Side-chain replacements in a minibinder against an Acidobacteriaceae four helix bundle protein

The target is a four helix bundle protein from Acidobacteriaceae.

Target sequence: MVTSYKDLKVWQRGIELSLAIYKLTASFPSDERFGLISQFQRAVVSVPSNIAEGYGRGTRKDYKQFLSIARGSTLEVQTQLLIARELGYGNPALFQRAESLKRKVKCSTPSFASSERLSGPWALTPGPSHNFRSSAEARPKETLDASS

Starting binder sequence: MTVKQQIELITALLDVIDKALKKIEKVVEAGGDPDSITLEDMKSIENSMADVEDAYDNYEKLKEEYQ

A model of the two together, with the target as the first chain:
Amino acid sequence: MVTSYKDLKVWQRGIELSLAIYKLTASFPSDERFGLISQFQRAVVSVPSNIAEGYGRGTRKDYKQFLSIARGSTLEVQTQLLIARELGYGNPALFQRAESLKRKVKCSTPSFASSERLSGPWALTPGPSHNFRSSAEARPKETLDASS
Amino acid sequence: MTVKQQIELITALLDVIDKALKKIEKVVEAGGDPDSITLEDMKSIENSMADVEDAYDNYEKLKEEYQ
């Protein structure tokens, strides 16, 4: 007998995803605690939360709205995962190497040409998304000065 | 499980969830009374997701391998 949103497979997978992200982010550098870790964990919890909210509303219109929000959060998590992979988070060898270089010399002379992003066997193969034509870059939005 | 295996498993989970949500969204949009949906309707929708089933199978295989 179906008795709650907890019987929905998609909700159950959303819970599994949330737990997996919490486990993964435990290996991230601690200075990301209020940055990428916080964003990652908030976005992923939104997935099963919005599935449950949609169920609780009881109408098709509201359910569609909350499912759309949940799907948007899934895409956000996917983007954050790609960012974490490109930064080498969760790979202790790459992270220790980066920290050692940063600590060894505080020379801020950027004499290196921009190189390819960090890549390795687990790196994302870049898709054909680079049309070198100007894409609408995020213009510098005025940052709302809430903290100062 | 290694971080590489964790990322692979998470990627498979994201694929399952995205496909399931897209399918459910389409059925909800196309279906009956906009002011009514039951949990049994939702379970019927999920149970008839043959095109999502390959993604579920792939995820379950990875989960079993990487325990």
């Amino acid at each position: 007998m179906v008795t709650s949103y907890k019987d929905l497979k998609v909700w159950q997978r959303g819970i599994e995803l949330s737990l997996a992200i919490y486990k993964l982010t435990a290996s991230f550098p601690s200075d990301e605690r209020f940055g990428l870790i916080s964003q990652f964990q908030r976005a992923v919890v939104s997935v099963p939360s919005n599935i449950a909210e949609g169920y609780g509303r009881g109408t098709r219109k509201d359910y569609k709205q909350f499912l759309s929000i949940a799907r948007g959060s899934t895409l956000e998590v996917q983007t954050q995962l790609l960012i974490a992979r490109e930064l080498g988070y969760g790979n202790p060898a790459l992270f220790q190497r980066a920290e050692s270089l940063k600590r060894k010399v505080k020379c801020s002379t950027p004499s290196f040409a921009s190189s390819e992003r960090l890549s390795g066997p687990w790196a994302l193969t870049p898709g054909p998304s680079h049309n070198f034509r100007s894409s609408a870059e995020a213009r510098p939005k005025e940052t709302l000065d809430a903290s100062s | 499980m290694t971080v590489k295996q964790q990322i692979e498993l998470i990627t498979a989970l994201l694929d399952v969830i995205d496909k399931a949500l897209k399918k459910i969204e389409k059925v909800v949009e196309a279906g009956g009374d906009p002011d009514s949906i039951t949990l049994e309707d939702m379970k019927s929708i999920e149970n008839s997701m043959a095109d999502v089933e390959d993604a579920y199978d792939n995820y379950e295989k990875l989960k079993e391998e990487y325990q």

All structures and effects on binding described here come from computation, with none measured by experiment.

Round 1 makes the replacements L13K and G32Y in the starting binder. L13, in the first helix, lies against target R13, E16 and L17, while loop residue G32 grazes target R60. Predicted binding is greatly reduced. The binder adopts a different pose, with Y32 against target R60 and R133. K13 forms a salt bridge with target E16 but sits near target R13, so repulsion may offset that gain. The starting sequence remains the working design.

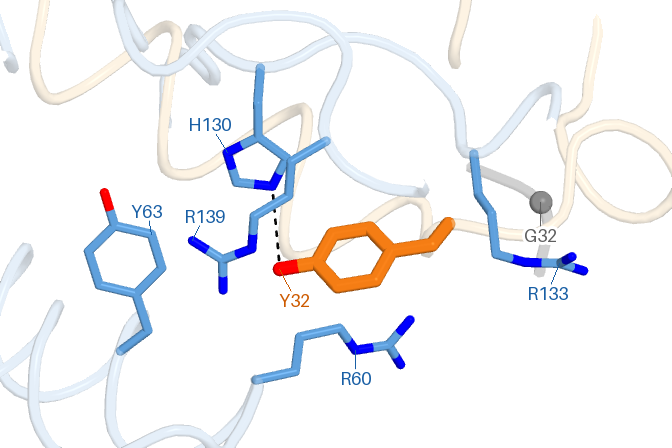
G32Y near target R60 and R133, with the earlier binder laid onto the new pose, the old residue in gray, the new in orange and the target's residues in blue. Throughout, dashed lines are the polar contacts of just the one model drawn; only those that persist from model to model count as bonds in the text.

Round 2 combines L13A, L21F and E46M. L13 touches target R13, E16 and L17, L21 sits among target V10, I51, A70 and R71, and E46, in the second helix, has no lasting contact. The variant scores below the working design and is dropped. F21 adds target L67 and M46 reaches target V2 and L8, but A13 only brushes target L17. Lost packing at position 13 may outweigh the additions.

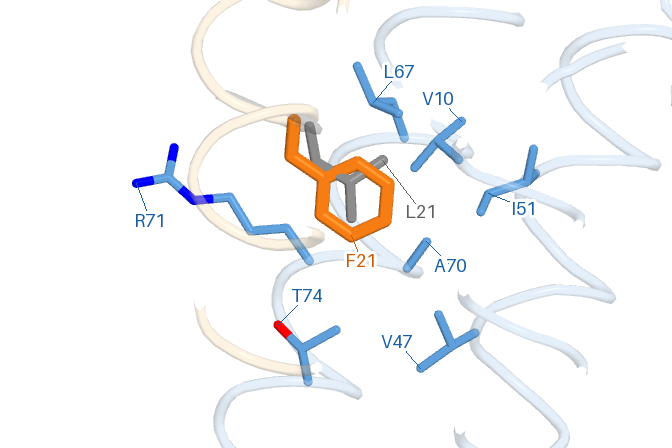
L21F among target V10, I51, L67, A70 and R71.

Round 3 tries V3D and I7L near the start of the first helix. V3 rests on target G90, and I7 on target L24, L81 and R85. Predicted binding is essentially unchanged, and neither replacement is kept. D3 spreads over target G90, N91 and P92, while L7 retains target L24 and R85 but loses L81. Small gains and losses may balance.

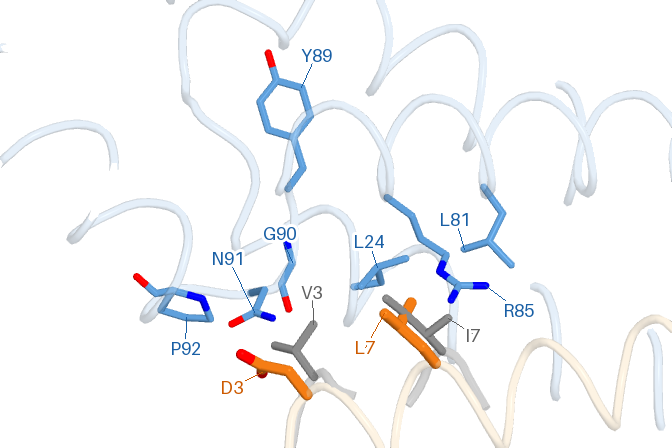
I7L and V3D beside target L24, L81, R85 and G90.

Round 4 introduces L14E and G31R. L14 contacts target L17, V77 and Q78, and loop residue G31 skims target R60. Predicted affinity is far lower, so the pair is discarded. The model cannot place this binder reliably. A plausible cause is the cost of burying a charged glutamate in the largely nonpolar site that leucine occupies.

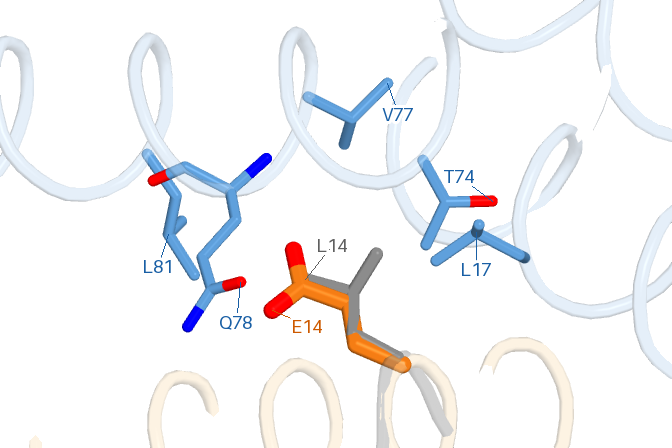
L14E near target L17, V77 and Q78, with the variant laid onto the earlier pose.

Round 5 pairs E25K with D35E. E25 leans on target S68, and loop residue D35 lightly touches target G58, T59 and R60. By the model, the variant is much less likely to bind, and it is set aside. No dependable pose emerges. The charge reversal at position 25 may be unfavorable along a target stretch bearing R60, K64 and R71, though its effect is not isolated.

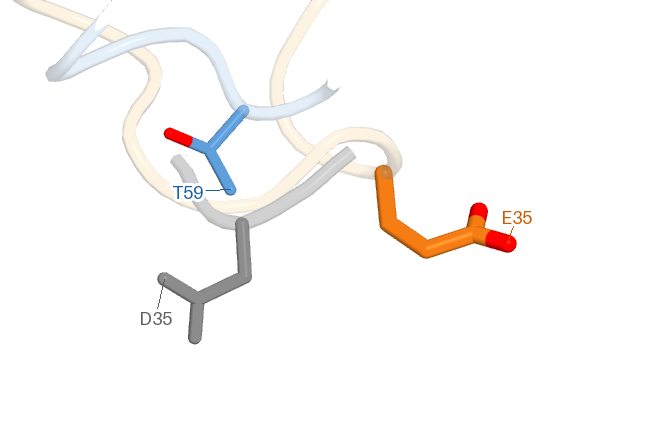
D35E near target T59, with the variant laid onto the earlier pose.

Round 6 makes I24D and G32P. I24 lies against target Y63 and L67, and G32 has only a glancing contact with target R60. Predicted binding is improved, and this becomes the working design. In a shifted pose, D24 hydrogen bonds to target Y63 and P32 rests against target R60. Backbone hydrogen bonds to R60 now come from binder V27 and G31 instead of D33 and P34. Proline may stiffen the loop and aspartate may suit the basic surroundings, but their contributions cannot be separated.

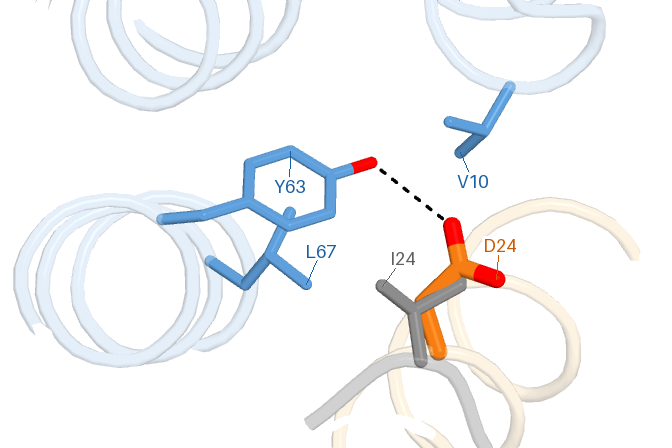
I24D beside target V10, Y63 and L67.

Round 7 brings I10E, L14M and I17N along one face of the first helix. I10 touches target A20, I21, L24 and L81; L14 touches target L17, T74, V77 and Q78; and I17 touches target R13 and L17. The variant scores far below the working design and is dropped. Its placement is too uncertain to assign contacts. Putting glutamate and asparagine into this hydrophobic strip probably disrupts its packing.

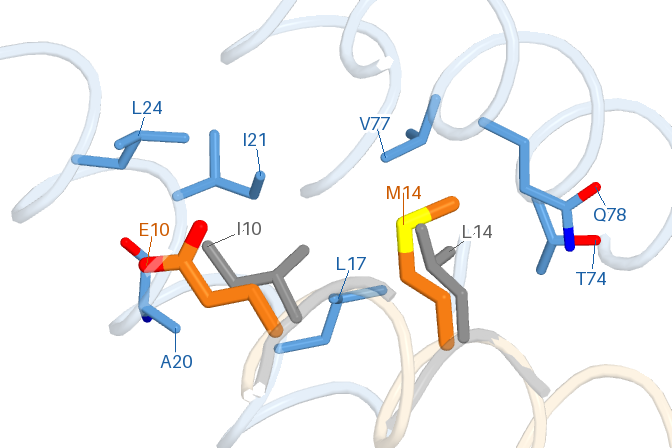
I10E and L14M near target L17, I21, L24 and V77, with the variant laid onto the earlier pose.

Round 8 combines I7Y, V28L and D41Q. I7 contacts target L24, L81 and R85. V28 lies against target R60, Y63 and K64, with a backbone hydrogen bond to R60, and D41 now has no stable partner. Predicted affinity is higher, and all three replacements enter the working design. Y7 keeps the old packing, adds target A84 and hydrogen bonds to the backbone of target A84, R85 and Y89. L28 keeps valine's contacts, Q41 makes no lasting ones, and the pose shifts, removing the bond from binder D24 to target Y63. Tyrosine's combination of a packing ring and a hydroxyl is a likely contributor, although it is not tested alone.

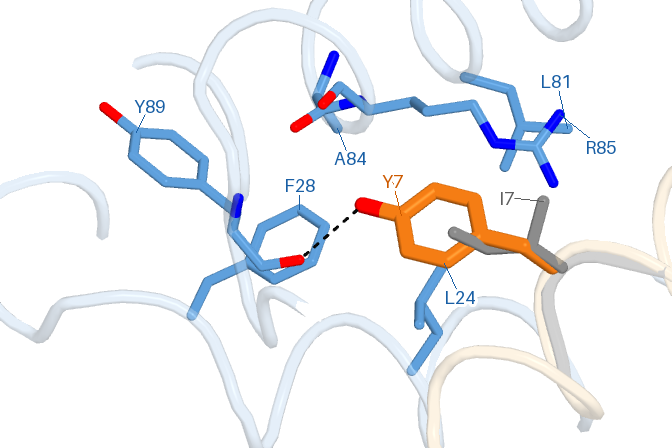
I7Y among target L24, L81, A84, R85 and Y89, with the earlier binder laid onto the new pose.

Round 9 tries V3A, D24Q and D57H. V3 touches target G90, D24 now rests on target L67 and T125, and D57 has no persistent contact. Predicted binding is sharply reduced, and the working design stands. With no trustworthy pose, the cause is uncertain. Removing acidic groups may weaken attraction to the basic target surface, and alanine offers less packing at position 3.

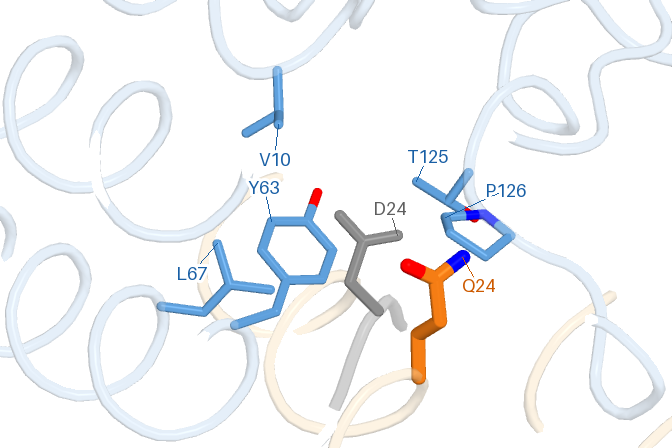
D24Q near target Y63, L67 and T125, with the variant laid onto the earlier pose.

Round 10 introduces L13S, V27M and E53Q. L13 covers target R13, E16 and L17. V27 touches target G127 and P128 and has a backbone hydrogen bond to target R60, while E53 grazes target S115, E116 and G120. Predicted affinity is lower, and nothing is kept. In the shifted pose, S13 hardly reaches target L17, M27 retains only the backbone bond, and Q53 has no regular partner. As with alanine, a small residue at position 13 seems to give up useful packing.

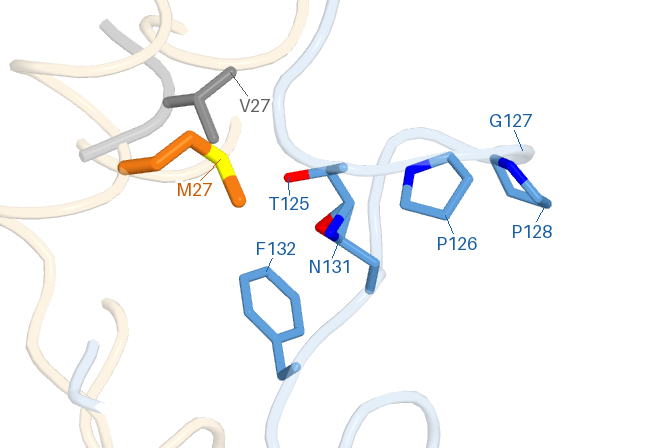
V27M near target T125, G127 and P128.

Round 11 pairs Q6Y with A50E. Q6 lies against target K23, while A50 has no sustained contact. The variant scores about level with the working design, which stays. Y6 contacts target A20, K23, L24 and F95 and hydrogen bonds to the backbone of target A20, while E50 stays free. The pose shifts and binder V16 loses target W122, which may cancel the gain.

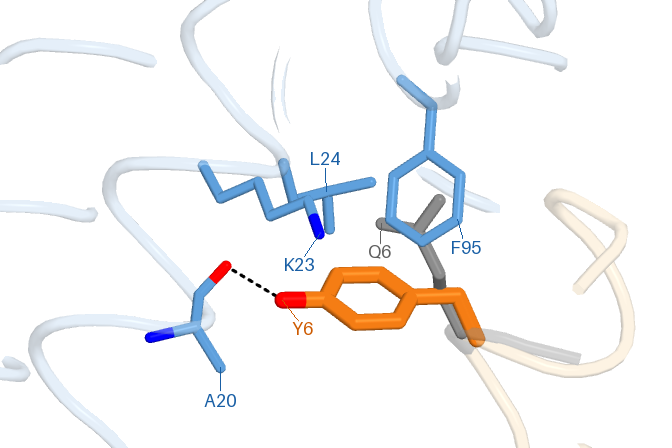
Q6Y among target A20, K23, L24 and F95, with the earlier binder laid onto the new pose.

Round 12 makes D24E and E46Y. D24 touches target L67 and T125, and E46 has no regular partner. Predicted affinity is about the same, so neither is carried forward. After a shift in pose, E24 keeps target L67 but not T125, and Y46 remains unengaged. The contrast with glutamine in round 9 hints that negative charge matters at position 24, though both rounds include other replacements.

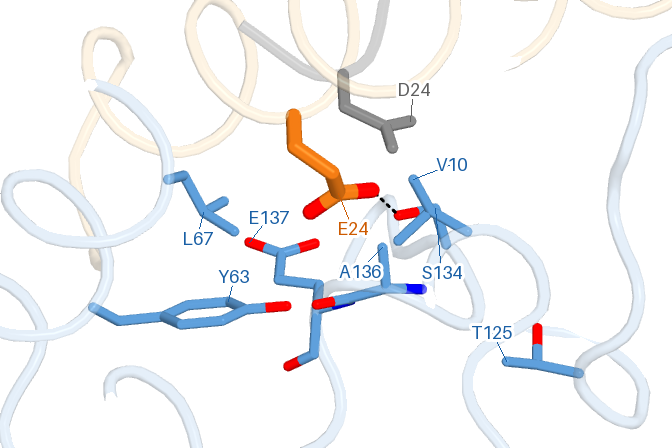
D24E near target Y63, L67 and T125.

Round 13 combines K4N, V16A and I17A. K4 has no lasting contact, V16 lies against target R13 and W122, and I17 against target R13 and L17. The model makes this variant far less likely to bind, and it is discarded. N4 hydrogen bonds to target R85, but A16 loses its contacts and A17 only skims target T74. As the pose shifts, binder A20 and L21 also lose some packing. The alanines are probably too short to support the middle of the helix.

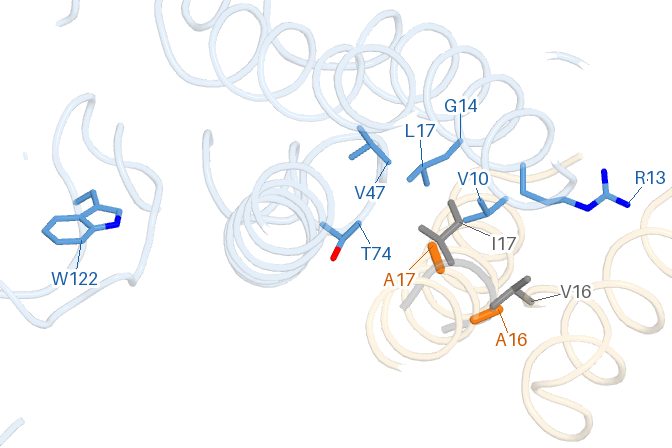
I17A and V16A near target R13, L17, T74 and W122.

Round 14 tries T11S, N47D and A50G. T11 brushes target L81, while N47 and A50 have no stable contacts. Predicted binding is effectively unchanged, and the working design is retained. S11 still brushes target L81, and D47 and G50 remain free. These peripheral positions appear tolerant, even though the pose shifts and binder V16 and A20 lose target W122, which suggests that contact is dispensable.

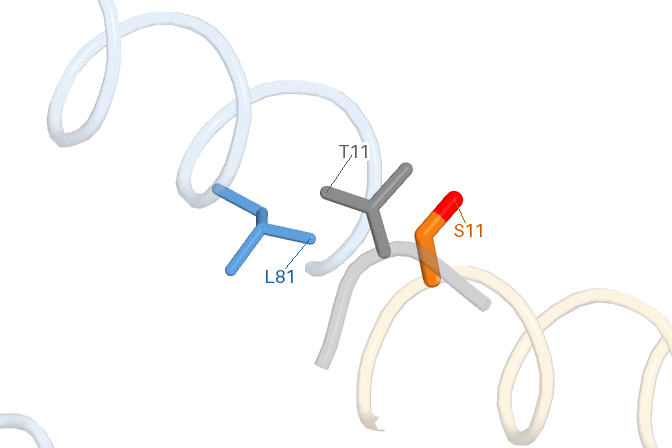
T11S beside target L81.

Round 15 brings L14I, L28P and P32I. L14 contacts target L17, V77 and Q78. L28 lies against target R60, Y63 and K64, with a backbone hydrogen bond to R60, which P32 also touches. The variant scores below the working design and is dropped. I14 keeps leucine's partners, but P28 and I32 lose theirs. The shifted pose also breaks the bond from binder V27 to target R60 and the salt bridge from binder E29 to target K64. Proline lacks a backbone NH and may distort the end of the helix at position 28.

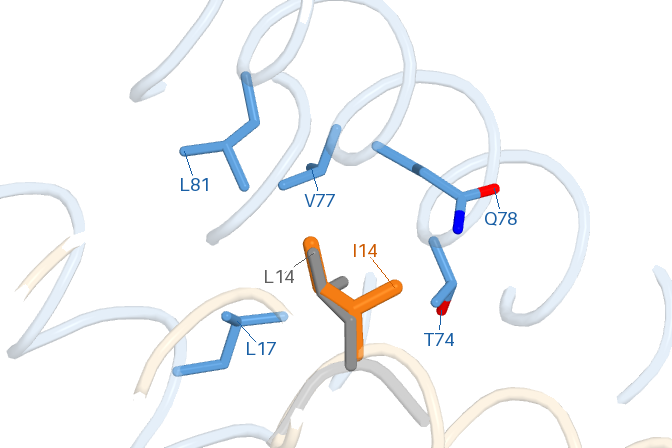
L14I among target L17, V77 and Q78.

Round 16 pairs L14R with K23R. L14 sits against target L17, V77 and Q78, and binder K23 hydrogen bonds to target T125. Predicted affinity is much lower, and neither is kept. The binder takes a different pose, in which R14 has no lasting contact and R23 only grazes target A123, L124 and T125. Together with round 4, this suggests that the site around position 14 disfavors charge of either sign.

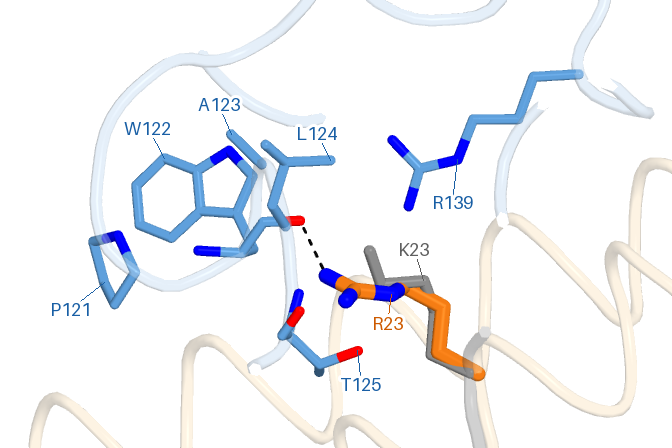
K23R near target A123, L124 and T125, with the earlier binder laid onto the new pose.

Round 17 introduces L13F, A30M and I37F. L13 touches target R13, E16 and L17, A30 has no persistent contact, and loop residue I37 rests on target P128. Predicted binding is greatly reduced, and the variant is set aside. F13 keeps the same partners, M30 gains none, and F37 loses target P128. The pose shifts, separating binder Q6, V16 and A20 from target K23, W122 and V10, respectively. The bulkier rings may displace the binder, but the contacts do not fully explain so large a loss.

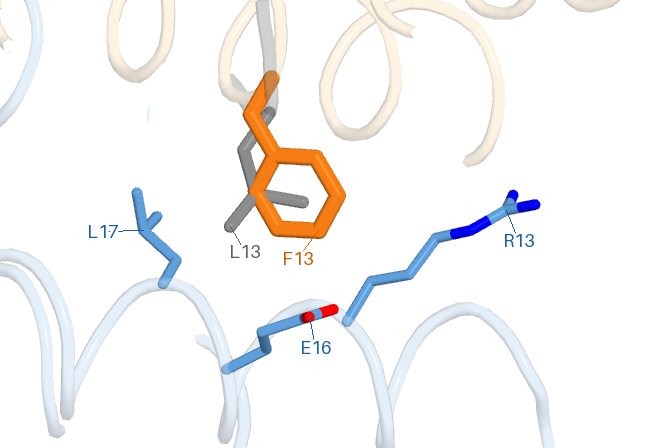
L13F beside target R13, E16 and L17.

The best design overall comes from round 8. It carries I7Y, I24D, V28L, G32P and D41Q, scores far above the starting binder and has a confidently predicted interface.

Final binder sequence: MTVKQQYELITALLDVIDKALKKDEKVLEAGPDPDSITLEQMKSIENSMADVEDAYDNYEKLKEEYQ

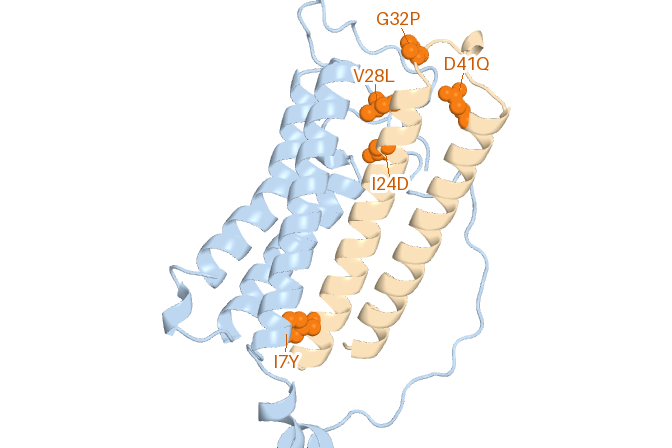
The whole final complex, with the target in pale blue, the binder in pale orange and side chains that differ from the start as orange spheres.

The predictions favor a binder whose first helix presents a continuous hydrophobic strip, here I10, L13, L14, I17 and L21, to the target surface around V10, L17, I21, L24 and V77. Medium-sized aliphatic side chains appear to suit this strip. At one end, the favored design has a tyrosine at position 7, packing between target L24 and L81 and hydrogen bonding to the target backbone. At the other, it has an acidic residue at 24, aliphatic residues at 27 and 28 with backbone hydrogen bonds to target R60, a glutamate at 29 paired with target K64, and a loop proline at 32. The second helix contributes less, and positions 46, 47 and 50 appear tolerant.

The predictions argue against charge at binder positions 10, 13 and 14, small or polar residues at 13 and 17, lysine at 25 and proline at 28, and show no benefit from phenylalanine at 13 or 21. Because every round changes several residues together, each of these preferences is an inference.